The starting design is a 113-residue nanobody (VHH) set against a GIY-YIG domain-containing protein from Rhodospirillales. The structures here are computed, and every verdict comes from a prediction of the interface rather than a measurement of affinity.

Target, possibly one domain of the protein: MAKLDMDGPHKLDEKIILKEIIQPMPGSFALGHLGSDRSFEVLYVGYAEKTVQETLLHCLKKRVGQGGLMDKLTGKNQINAFKYSYANSLEACFQKTCKNFHDFGGAKKLNNKDHPKPPKGSDWVCNKCTEELTANFKVKAG

Starting binder: DVQLQASGGGSVQAGGSLRLSCVASQNVDSFYYMGWYRQVPGSQRERVALIINKRIYYAGSVEGRFTISRDNAKNSIYLQMNNLKPEDSAVYYCRASRGLSYWGQGTQVTVSS

A model of the two together, with the target as the first chain:
Amino acid sequence: MAKLDMDGPHKLDEKIILKEIIQPMPGSFALGHLGSDRSFEVLYVGYAEKTVQETLLHCLKKRVGQGGLMDKLTGKNQINAFKYSYANSLEACFQKTCKNFHDFGGAKKLNNKDHPKPPKGSDWVCNKCTEELTANFKVKAG
Amino acid sequence: DVQLQASGGGSVQAGGSLRLSCVASQNVDSFYYMGWYRQVPGSQRERVALIINKRIYYAGSVEGRFTISRDNAKNSIYLQMNNLKPEDSAVYYCRASRGLSYWGQGTQVTVSS
């Protein structure tokens, strides 16, 4: 049973983002659909390298994780809400986002096109998929 | 859609070397991981060598004999296989993933005693 361990859901709206997300901190987030029954379906996961506020405003403006025009017209599977958590380190943001990506079904189920990428320049790897991929392997120093 | 083309297989005597290549239709630096697998008839595909981000991993049976590498300019990964043994005989497959996984067609490696 997958859980996000995040604050929310909050409506994905500019005024709400500006009022609710006030700390200038990095963090992880999930975008999804909040139904009339108050269920939250996770559709996209990501993290913010600088601040959660500016990243969520960007996601709203650029329609990150949204489907095509037909989904907008039908109203089904629309991203309308978000959850988030602040983090004190970029590695924690990356690893939490990786965990959530896999826990919610990866690229087969989420609107994410790709596995989360580590911050540019880092050598970090996703603990979740690396553990599975490298079971019984020897690590060679790069 | 991603296409992977593996090549470089063949027949060699034990102790010989082969170099496998896998060319991707898209930039190889866009993949979260890439690697080589092998399969003998009647068995599951087994992992041989992987590149995940900047880290490299090998199966114990090939460690020290095989070297995986990536050439971003040629959109390719390679497997240099040295000191080949008959038990290395298999069909070798390349794999790439950036969320969904993509597989190349196999290339046969046959090592004779």
């Amino acid at each position: 049973m997958a859980k996000l361990d995040m604050d929310g859901p909050h409506k994905l709206d500019e005024k709400i983002i500006l009022k609710e997300i006030i700390q200038p901190m990095p963090g992880s987030f999930a975008l999804g659909h909040l139904g009339s029954d108050r269920s939250f379906e996770v559709l996209y996961v990501g993290y913010a390298e600088k601040t959660v506020q500016e990243t969520l405003l960007h996601c709203l403006k650029k329609r990150v994780g949204q489907g095509g025009l037909m989904d907008k017209l039908t109203g089904k599977n629309q991203i309308n809400a978000f959850k988030y958590s602040y983090a004190n380190s970029l590695e924690a943001c990356f690893q939490k986002t990786c965990k959530n990506f896999h826990d919610f079904g990866g690229a087969k189920k989420l609107n994410n096109k790709d596995h989360p990428k580590p911050p540019k320049g880092s050598d970090w790897v996703c603990n979740k998929c690396t553990e599975e991929l490298t079971a019984n392997f020897k690590v060679k120093a790069g | 859609d991603v296409q992977l083309q593996a090549s470089g297989g063949g027949s060699v005597q034990a102790g010989g070397s082969l170099r496998l290549s896998c060319v991707a239709s898209q930039n190889v630096d866009s993949f979260y991981y890439m690697g080589w697998y092998r399969q003998v008839p009647g068995s599951q595909r087994e992992r041989v060598a992987l590149i995940i981000n900047k880290r490299i991993y090998y199966a114990g049976s090939v460690e020290g004999r095989f070297t995986i590498s990536r050439d971003n300019a040629k959109n390719s990964i390679y497997l240099q296989m040295n000191n080949l043994k008959p038990e290395d005989s298999a069909v070798y497959y390349c794999r790439a993933s950036r969320g969904l996984s993509y597989w190349g067609q196999g290339t046969q490696v046959t090592v004779s005693s």

Numbering runs sequentially along each chain, without an antibody scheme. The binder's CDR2 and framework Arg47 cover a largely hydrophobic target surface that includes Val125 and the helical residues Thr130, Leu133, Thr134 and Phe137. CDR1 meets target His115, Cys126, Cys129 and Leu133, while CDR3 lies against the target loop residues Ala107, Lys108, Asp114 and His115. All swaps are in the binder, each made on the best design so far, called the working design.

## Round 1: Y33W/I52L

Binder Tyr33 rests on target Leu133, and binder Ile52 touches target Val125, Thr130 and Leu133. Together the swaps improve predicted binding, and both are kept. Trp33 stays on Leu133, while Leu52 trades it for target Cys129. The larger ring may cover Leu133 better, but neither swap can be credited from this round.

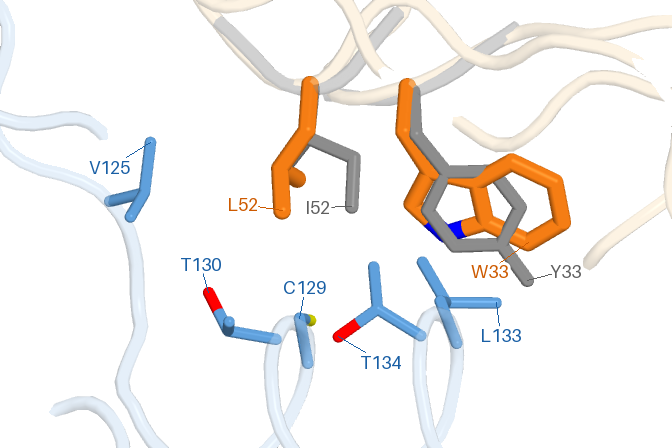
Y33W/I52L, with old side chains in gray, new ones in orange, and target Val125, Cys129, Thr130 and Leu133 in blue. These views use one predicted model apiece and draw its polar contacts as dashes; the text follows the consensus of the predictions, so the two can differ.

## Round 2: G99A

Binder Gly99 only grazes target Phe101, Ala107, Asp114 and His115. Adding a methyl group is expected to hurt, so glycine stays. Ala99 presses against Asp114, and binder Arg98 loses its own packing there, suggesting that the methyl crowds its neighbor.

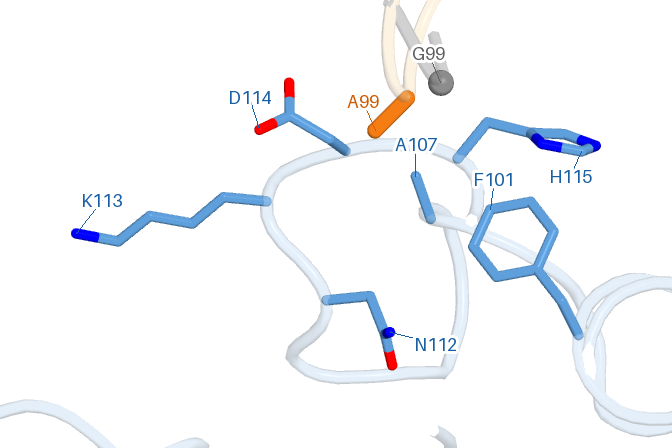
G99A beside target Phe101, Ala107, Asp114 and His115.

## Round 3: L50V

Binder Leu50 lies against target Leu133 and Phe137. Predicted binding is improved with valine, which joins the working design. Val50 keeps Leu133 but loses Phe137 in this model. No added contact explains the gain, though a compact hydrophobic side chain may fit more easily.

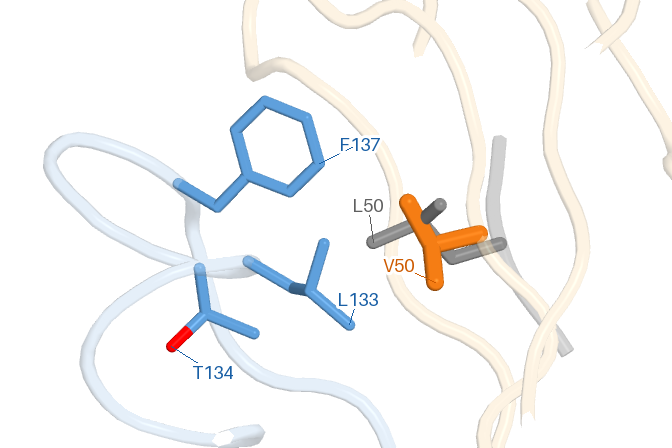
L50V with target Leu133, Thr134 and Phe137.

## Round 4: W33T

The ring of binder Trp33 covers target Leu133. Threonine sharply reduces predicted binding and is dropped. Thr33 makes no lasting target contact, and binder Tyr32, Arg47 and Leu52 also lose interactions. It is probably too short to reach Leu133 or brace the surrounding residues.

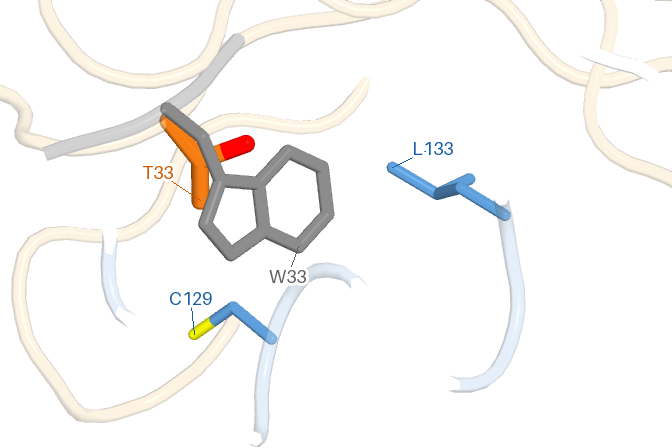
W33T near target Cys129 and Leu133.

## Round 5: G99S

Serine puts a small polar side chain where binder Gly99 brushes target Asp114 and its surroundings. This is expected to hurt badly, and glycine is retained. The variant cannot be placed reliably on the target, so crowding is only a guess at the cause.

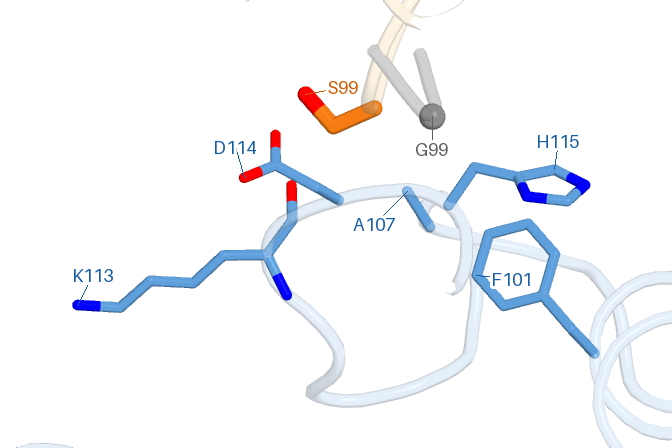
G99S among target Phe101, Ala107, Asp114 and His115.

## Round 6: W33F/L100F

Binder Trp33 contacts target Leu133, and binder Leu100 sits against target Ala107 and Lys108. With phenylalanine at both positions, predicted binding is greatly reduced, and neither is kept. Phe33 has no stable hold on the target, and Phe100 retains only Lys108. Either loss could matter, though an aromatic ring alone seems insufficient to preserve the Leu133 contact.

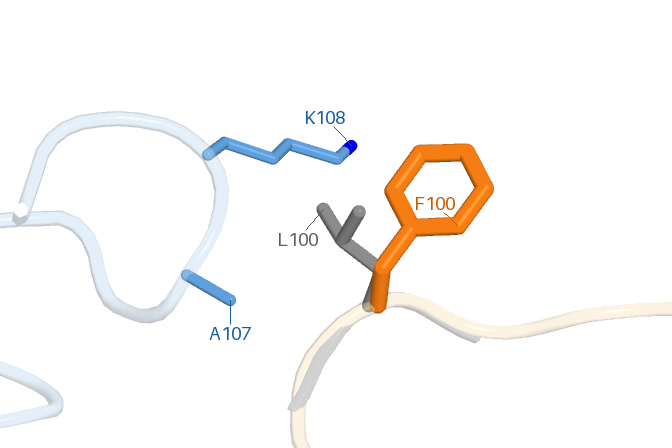
L100F beside target Ala107 and Lys108.

## Round 7: Y32F/R98S

Binder Tyr32 nestles against target His115, Cys126 and Cys129 and hydrogen-bonds to the Cys126 backbone. Binder Arg98 forms a salt bridge with target Asp114 and a backbone hydrogen bond with His115. The pair of swaps is expected to hurt and is set aside. Phe32 keeps the packing but lacks the hydrogen-bonding hydroxyl. Ser98 keeps the backbone bond and replaces the salt bridge with a hydrogen bond. Either polar change could account for the decline.

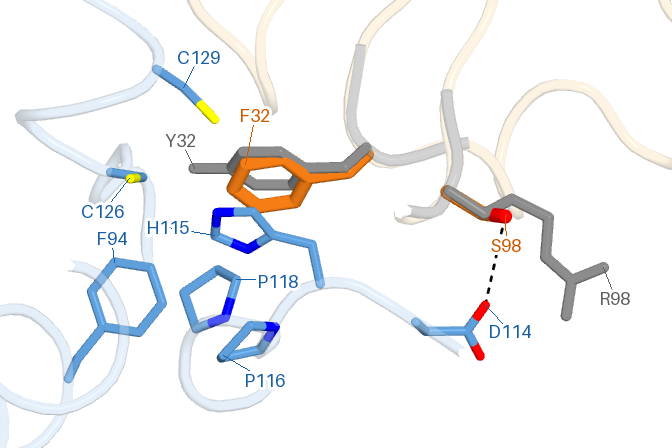
Y32F/R98S with target Asp114, His115, Cys126 and Cys129.

## Round 8: N53W

Binder Asn53 hydrogen-bonds to the backbone of target Trp124. Tryptophan is expected to help and is carried forward. Trp53 instead lies against target Lys117 and Pro118, whose hydrocarbon chain and ring suit a broad aromatic face. That packing apparently outweighs the lost bond and other losses, including a salt bridge between binder Glu63 and target Lys140.

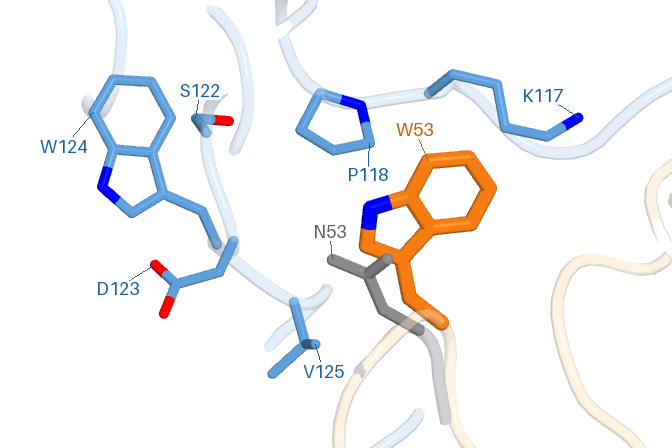
N53W near target Lys117, Pro118 and Trp124.

## Round 9: S101A

Binder Ser101 has no consistent contact with the target. Predicted binding is essentially unchanged by alanine, so serine stays. Ala101 does not engage the target either, which probably explains the indifference, although binder Arg98 regains its packing against target Asp114.

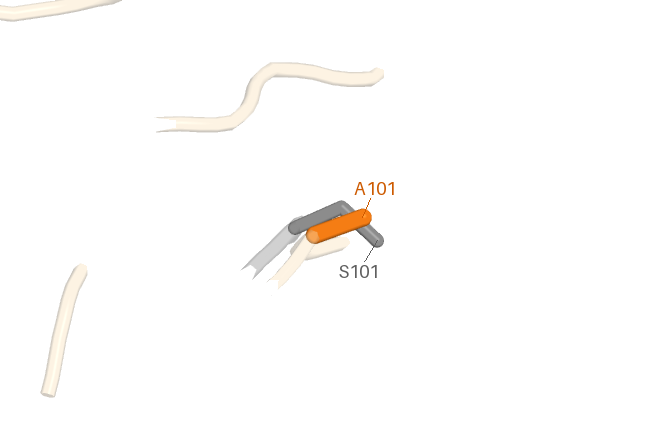
S101A, with no target residue near enough to draw.

## Round 10: V50A/L100K

In the working design, binder Val50 now touches both target Leu133 and Phe137, while binder Leu100 meets target Ala107 and Lys108. The swaps strongly reduce predicted binding and are discarded. No trustworthy binding arrangement emerges. Alanine may leave a gap, and lysine may be repelled by Lys108, but their effects cannot be separated.

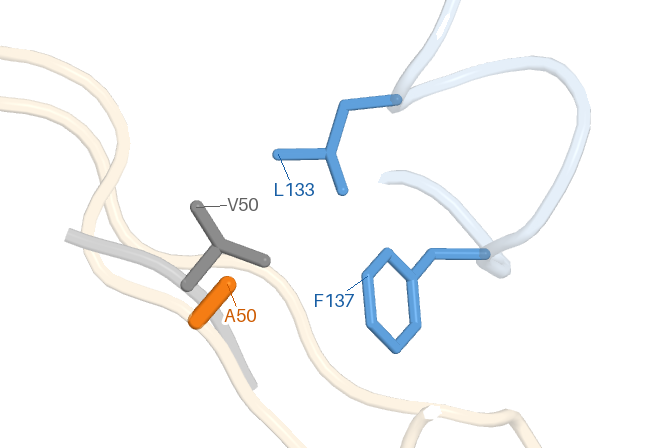
V50A with target Leu133 and Phe137.

## Round 11: R55I/L100F

Binder Arg55 leans on target Val125, and binder Leu100 on target Ala107 and Lys108. This combination is expected to hurt a great deal, so the working design stands. Ile55 still reaches Val125, while Phe100 again loses Ala107. Its presence here and in round 6 makes L100F a suspect, but it is never tested alone.

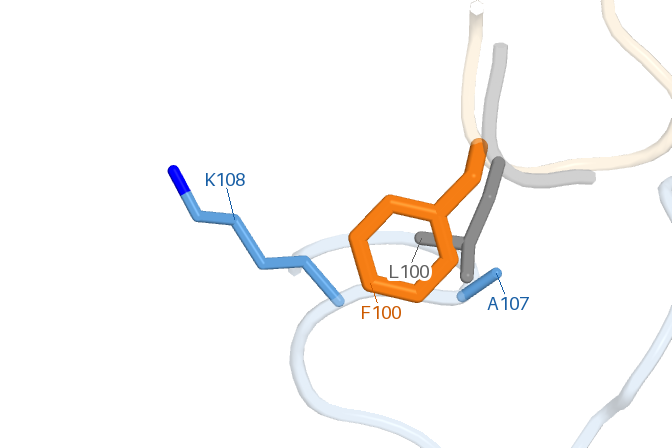
L100F next to target Ala107 and Lys108.

## Round 12: Y57A

Binder Tyr57 rests against target Thr134 and Phe137. Removing its ring leaves predicted binding about the same, and tyrosine is retained. Ala57 keeps those partners and adds target Val139, while binder Arg55 and Ile56 gain hydrogen bonds to target Thr130 and Lys140, respectively. A closer approach may make up for the missing bulk.

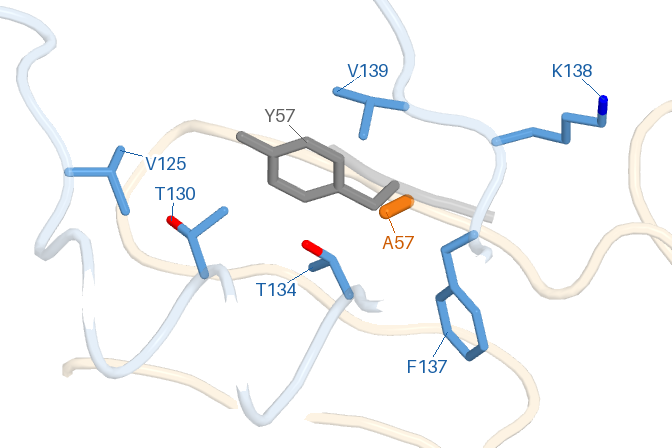
Y57A near target Thr130, Thr134, Phe137 and Val139.

## Round 13: L52I

Binder Leu52, which touches target Val125, Cys129 and Thr130, reverts to isoleucine. Predicted binding hardly moves, and leucine stays. Ile52 keeps these contacts and adds target Leu133. Since either isomer serves here, Y33W is the likelier source of the gain in round 1.

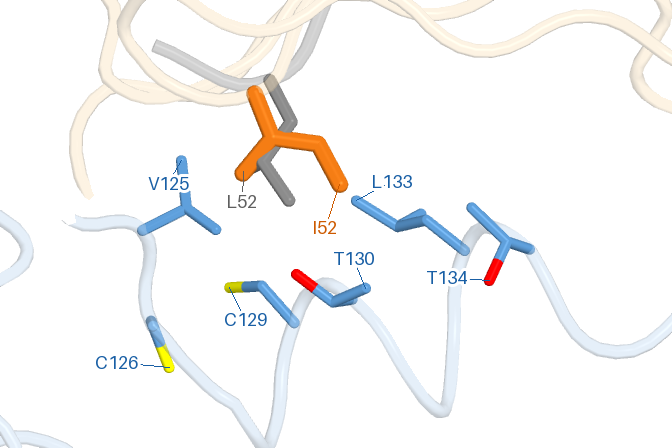
L52I with target Val125, Cys129, Thr130 and Leu133.

## Round 14: Y32L/G99L

Binder Tyr32 sits against target His115, Cys126 and Cys129, and binder Gly99 skims the target loop around Asp114. Leucine at both positions is expected to hurt severely and is rejected. The modelled complex is too uncertain to read contacts from. Losing the tyrosine's ring and hydroxyl, crowding position 99, or both could be responsible.

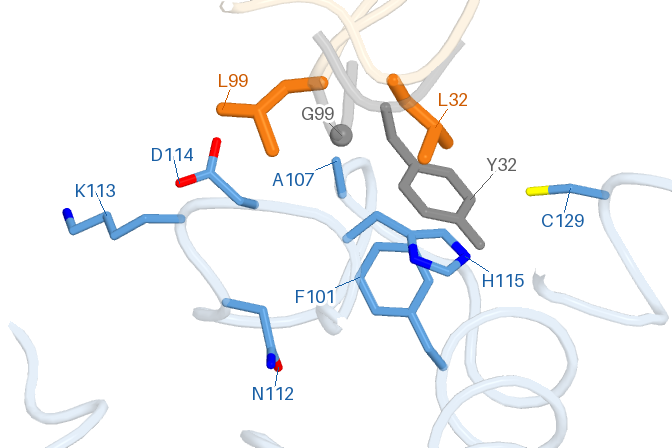
Y32L/G99L among target Phe101, Asp114, His115 and Cys129.

## Round 15: R55N

Binder Arg55 lies along target Val125. Predicted binding is reduced with asparagine, so arginine remains. Asn55 scarcely reaches Val125, although binder Trp53 picks up a contact there. Arginine's long hydrocarbon stem probably suits the valine better than a short polar amide does.

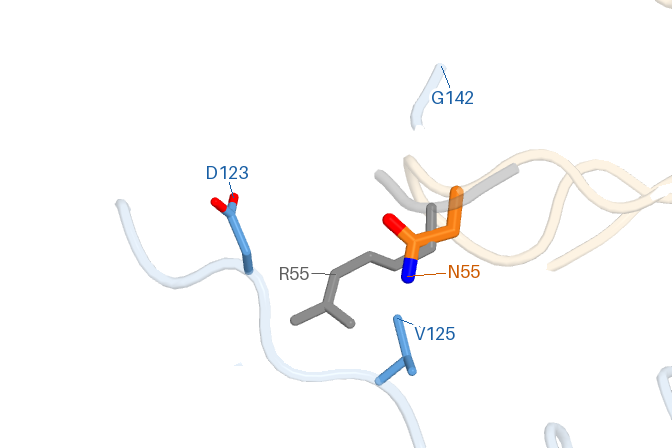
R55N beside target Asp123, Val125 and Gly142.

## Round 16: Y57K/R98E

Binder Tyr57 contacts target Thr134 and Phe137, and binder Arg98 pairs with target Asp114. Predicted binding falls steeply, and neither swap is adopted. There is no dependable placement to inspect. Glutamate facing Asp114 would turn attraction into repulsion, though a charged lysine beside Phe137 could also be costly.

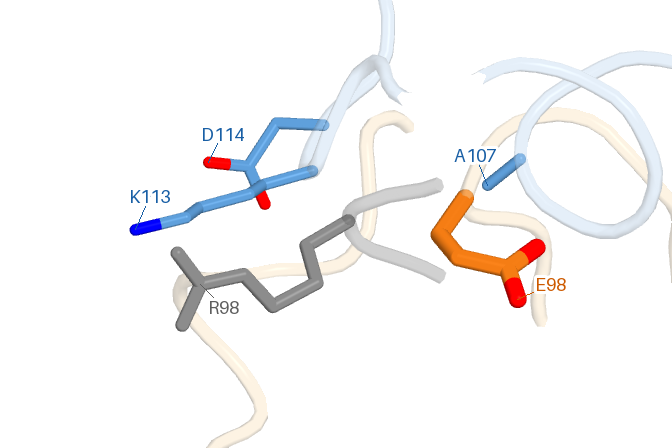
R98E near target Ala107, Lys113 and Asp114.

## Round 17: G99H

Binder Gly99 makes only glancing contact with target Phe101, Ala107, Lys113, Asp114 and His115. Histidine is expected to hurt greatly, so glycine stays. The variant finds no convincing position on the target. Because alanine and serine also reduce predicted binding, the site probably lacks room for a side chain or needs a backbone shape that favors glycine.

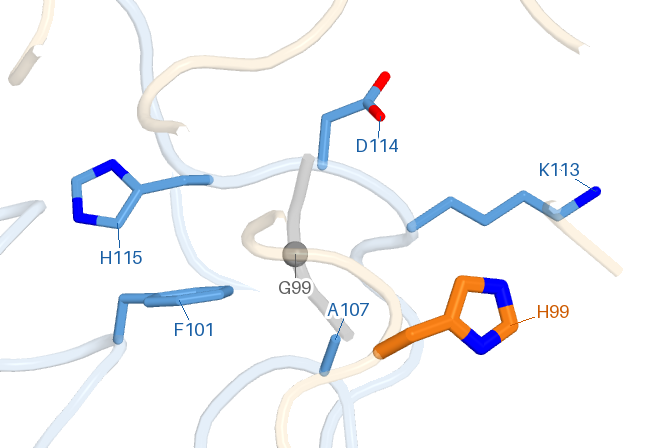
G99H laid onto the earlier design's pose, with target Phe101, Ala107, Asp114 and His115.

## The resulting design and what the target wants

The best design is the one from round 8, carrying Y33W/L50V/I52L/N53W. Its predicted binding is greatly improved over the start, and its interface is modelled with confidence.

Final binder: DVQLQASGGGSVQAGGSLRLSCVASQNVDSFYWMGWYRQVPGSQRERVAVILWKRIYYAGSVEGRFTISRDNAKNSIYLQMNNLKPEDSAVYYCRASRGLSYWGQGTQVTVSS

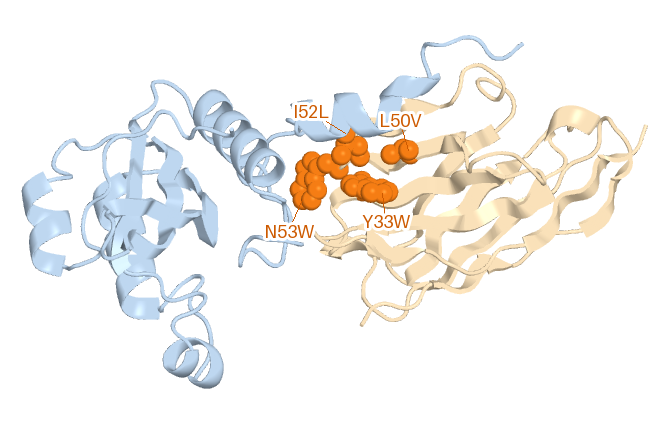
The whole final complex, with the target pale blue, the binder pale orange, and side chains that differ from the start as orange spheres.

The predictions favor well-fitted hydrophobic cover for the target's helical surface. On the binder, that means tryptophan at 33 over target Leu133, compact valine at 50, and either leucine or isoleucine at 52. Beside this patch, they favor tryptophan at 53 against target Lys117 and Pro118, and arginine over asparagine at 55 against target Val125. Binder Arg47 and Ala59 also contact the helical surface but are untested, while positions 57 and 101 tolerate alanine.

Along the target's loops, the predictions favor keeping binder Tyr32 with its hydrogen bond, Arg98 opposite target Asp114, and Leu100 against target Ala107 and Lys108, although this evidence comes only from paired swaps. The clearest things to avoid are a small polar residue in place of binder Trp33 and any side chain in place of binder Gly99.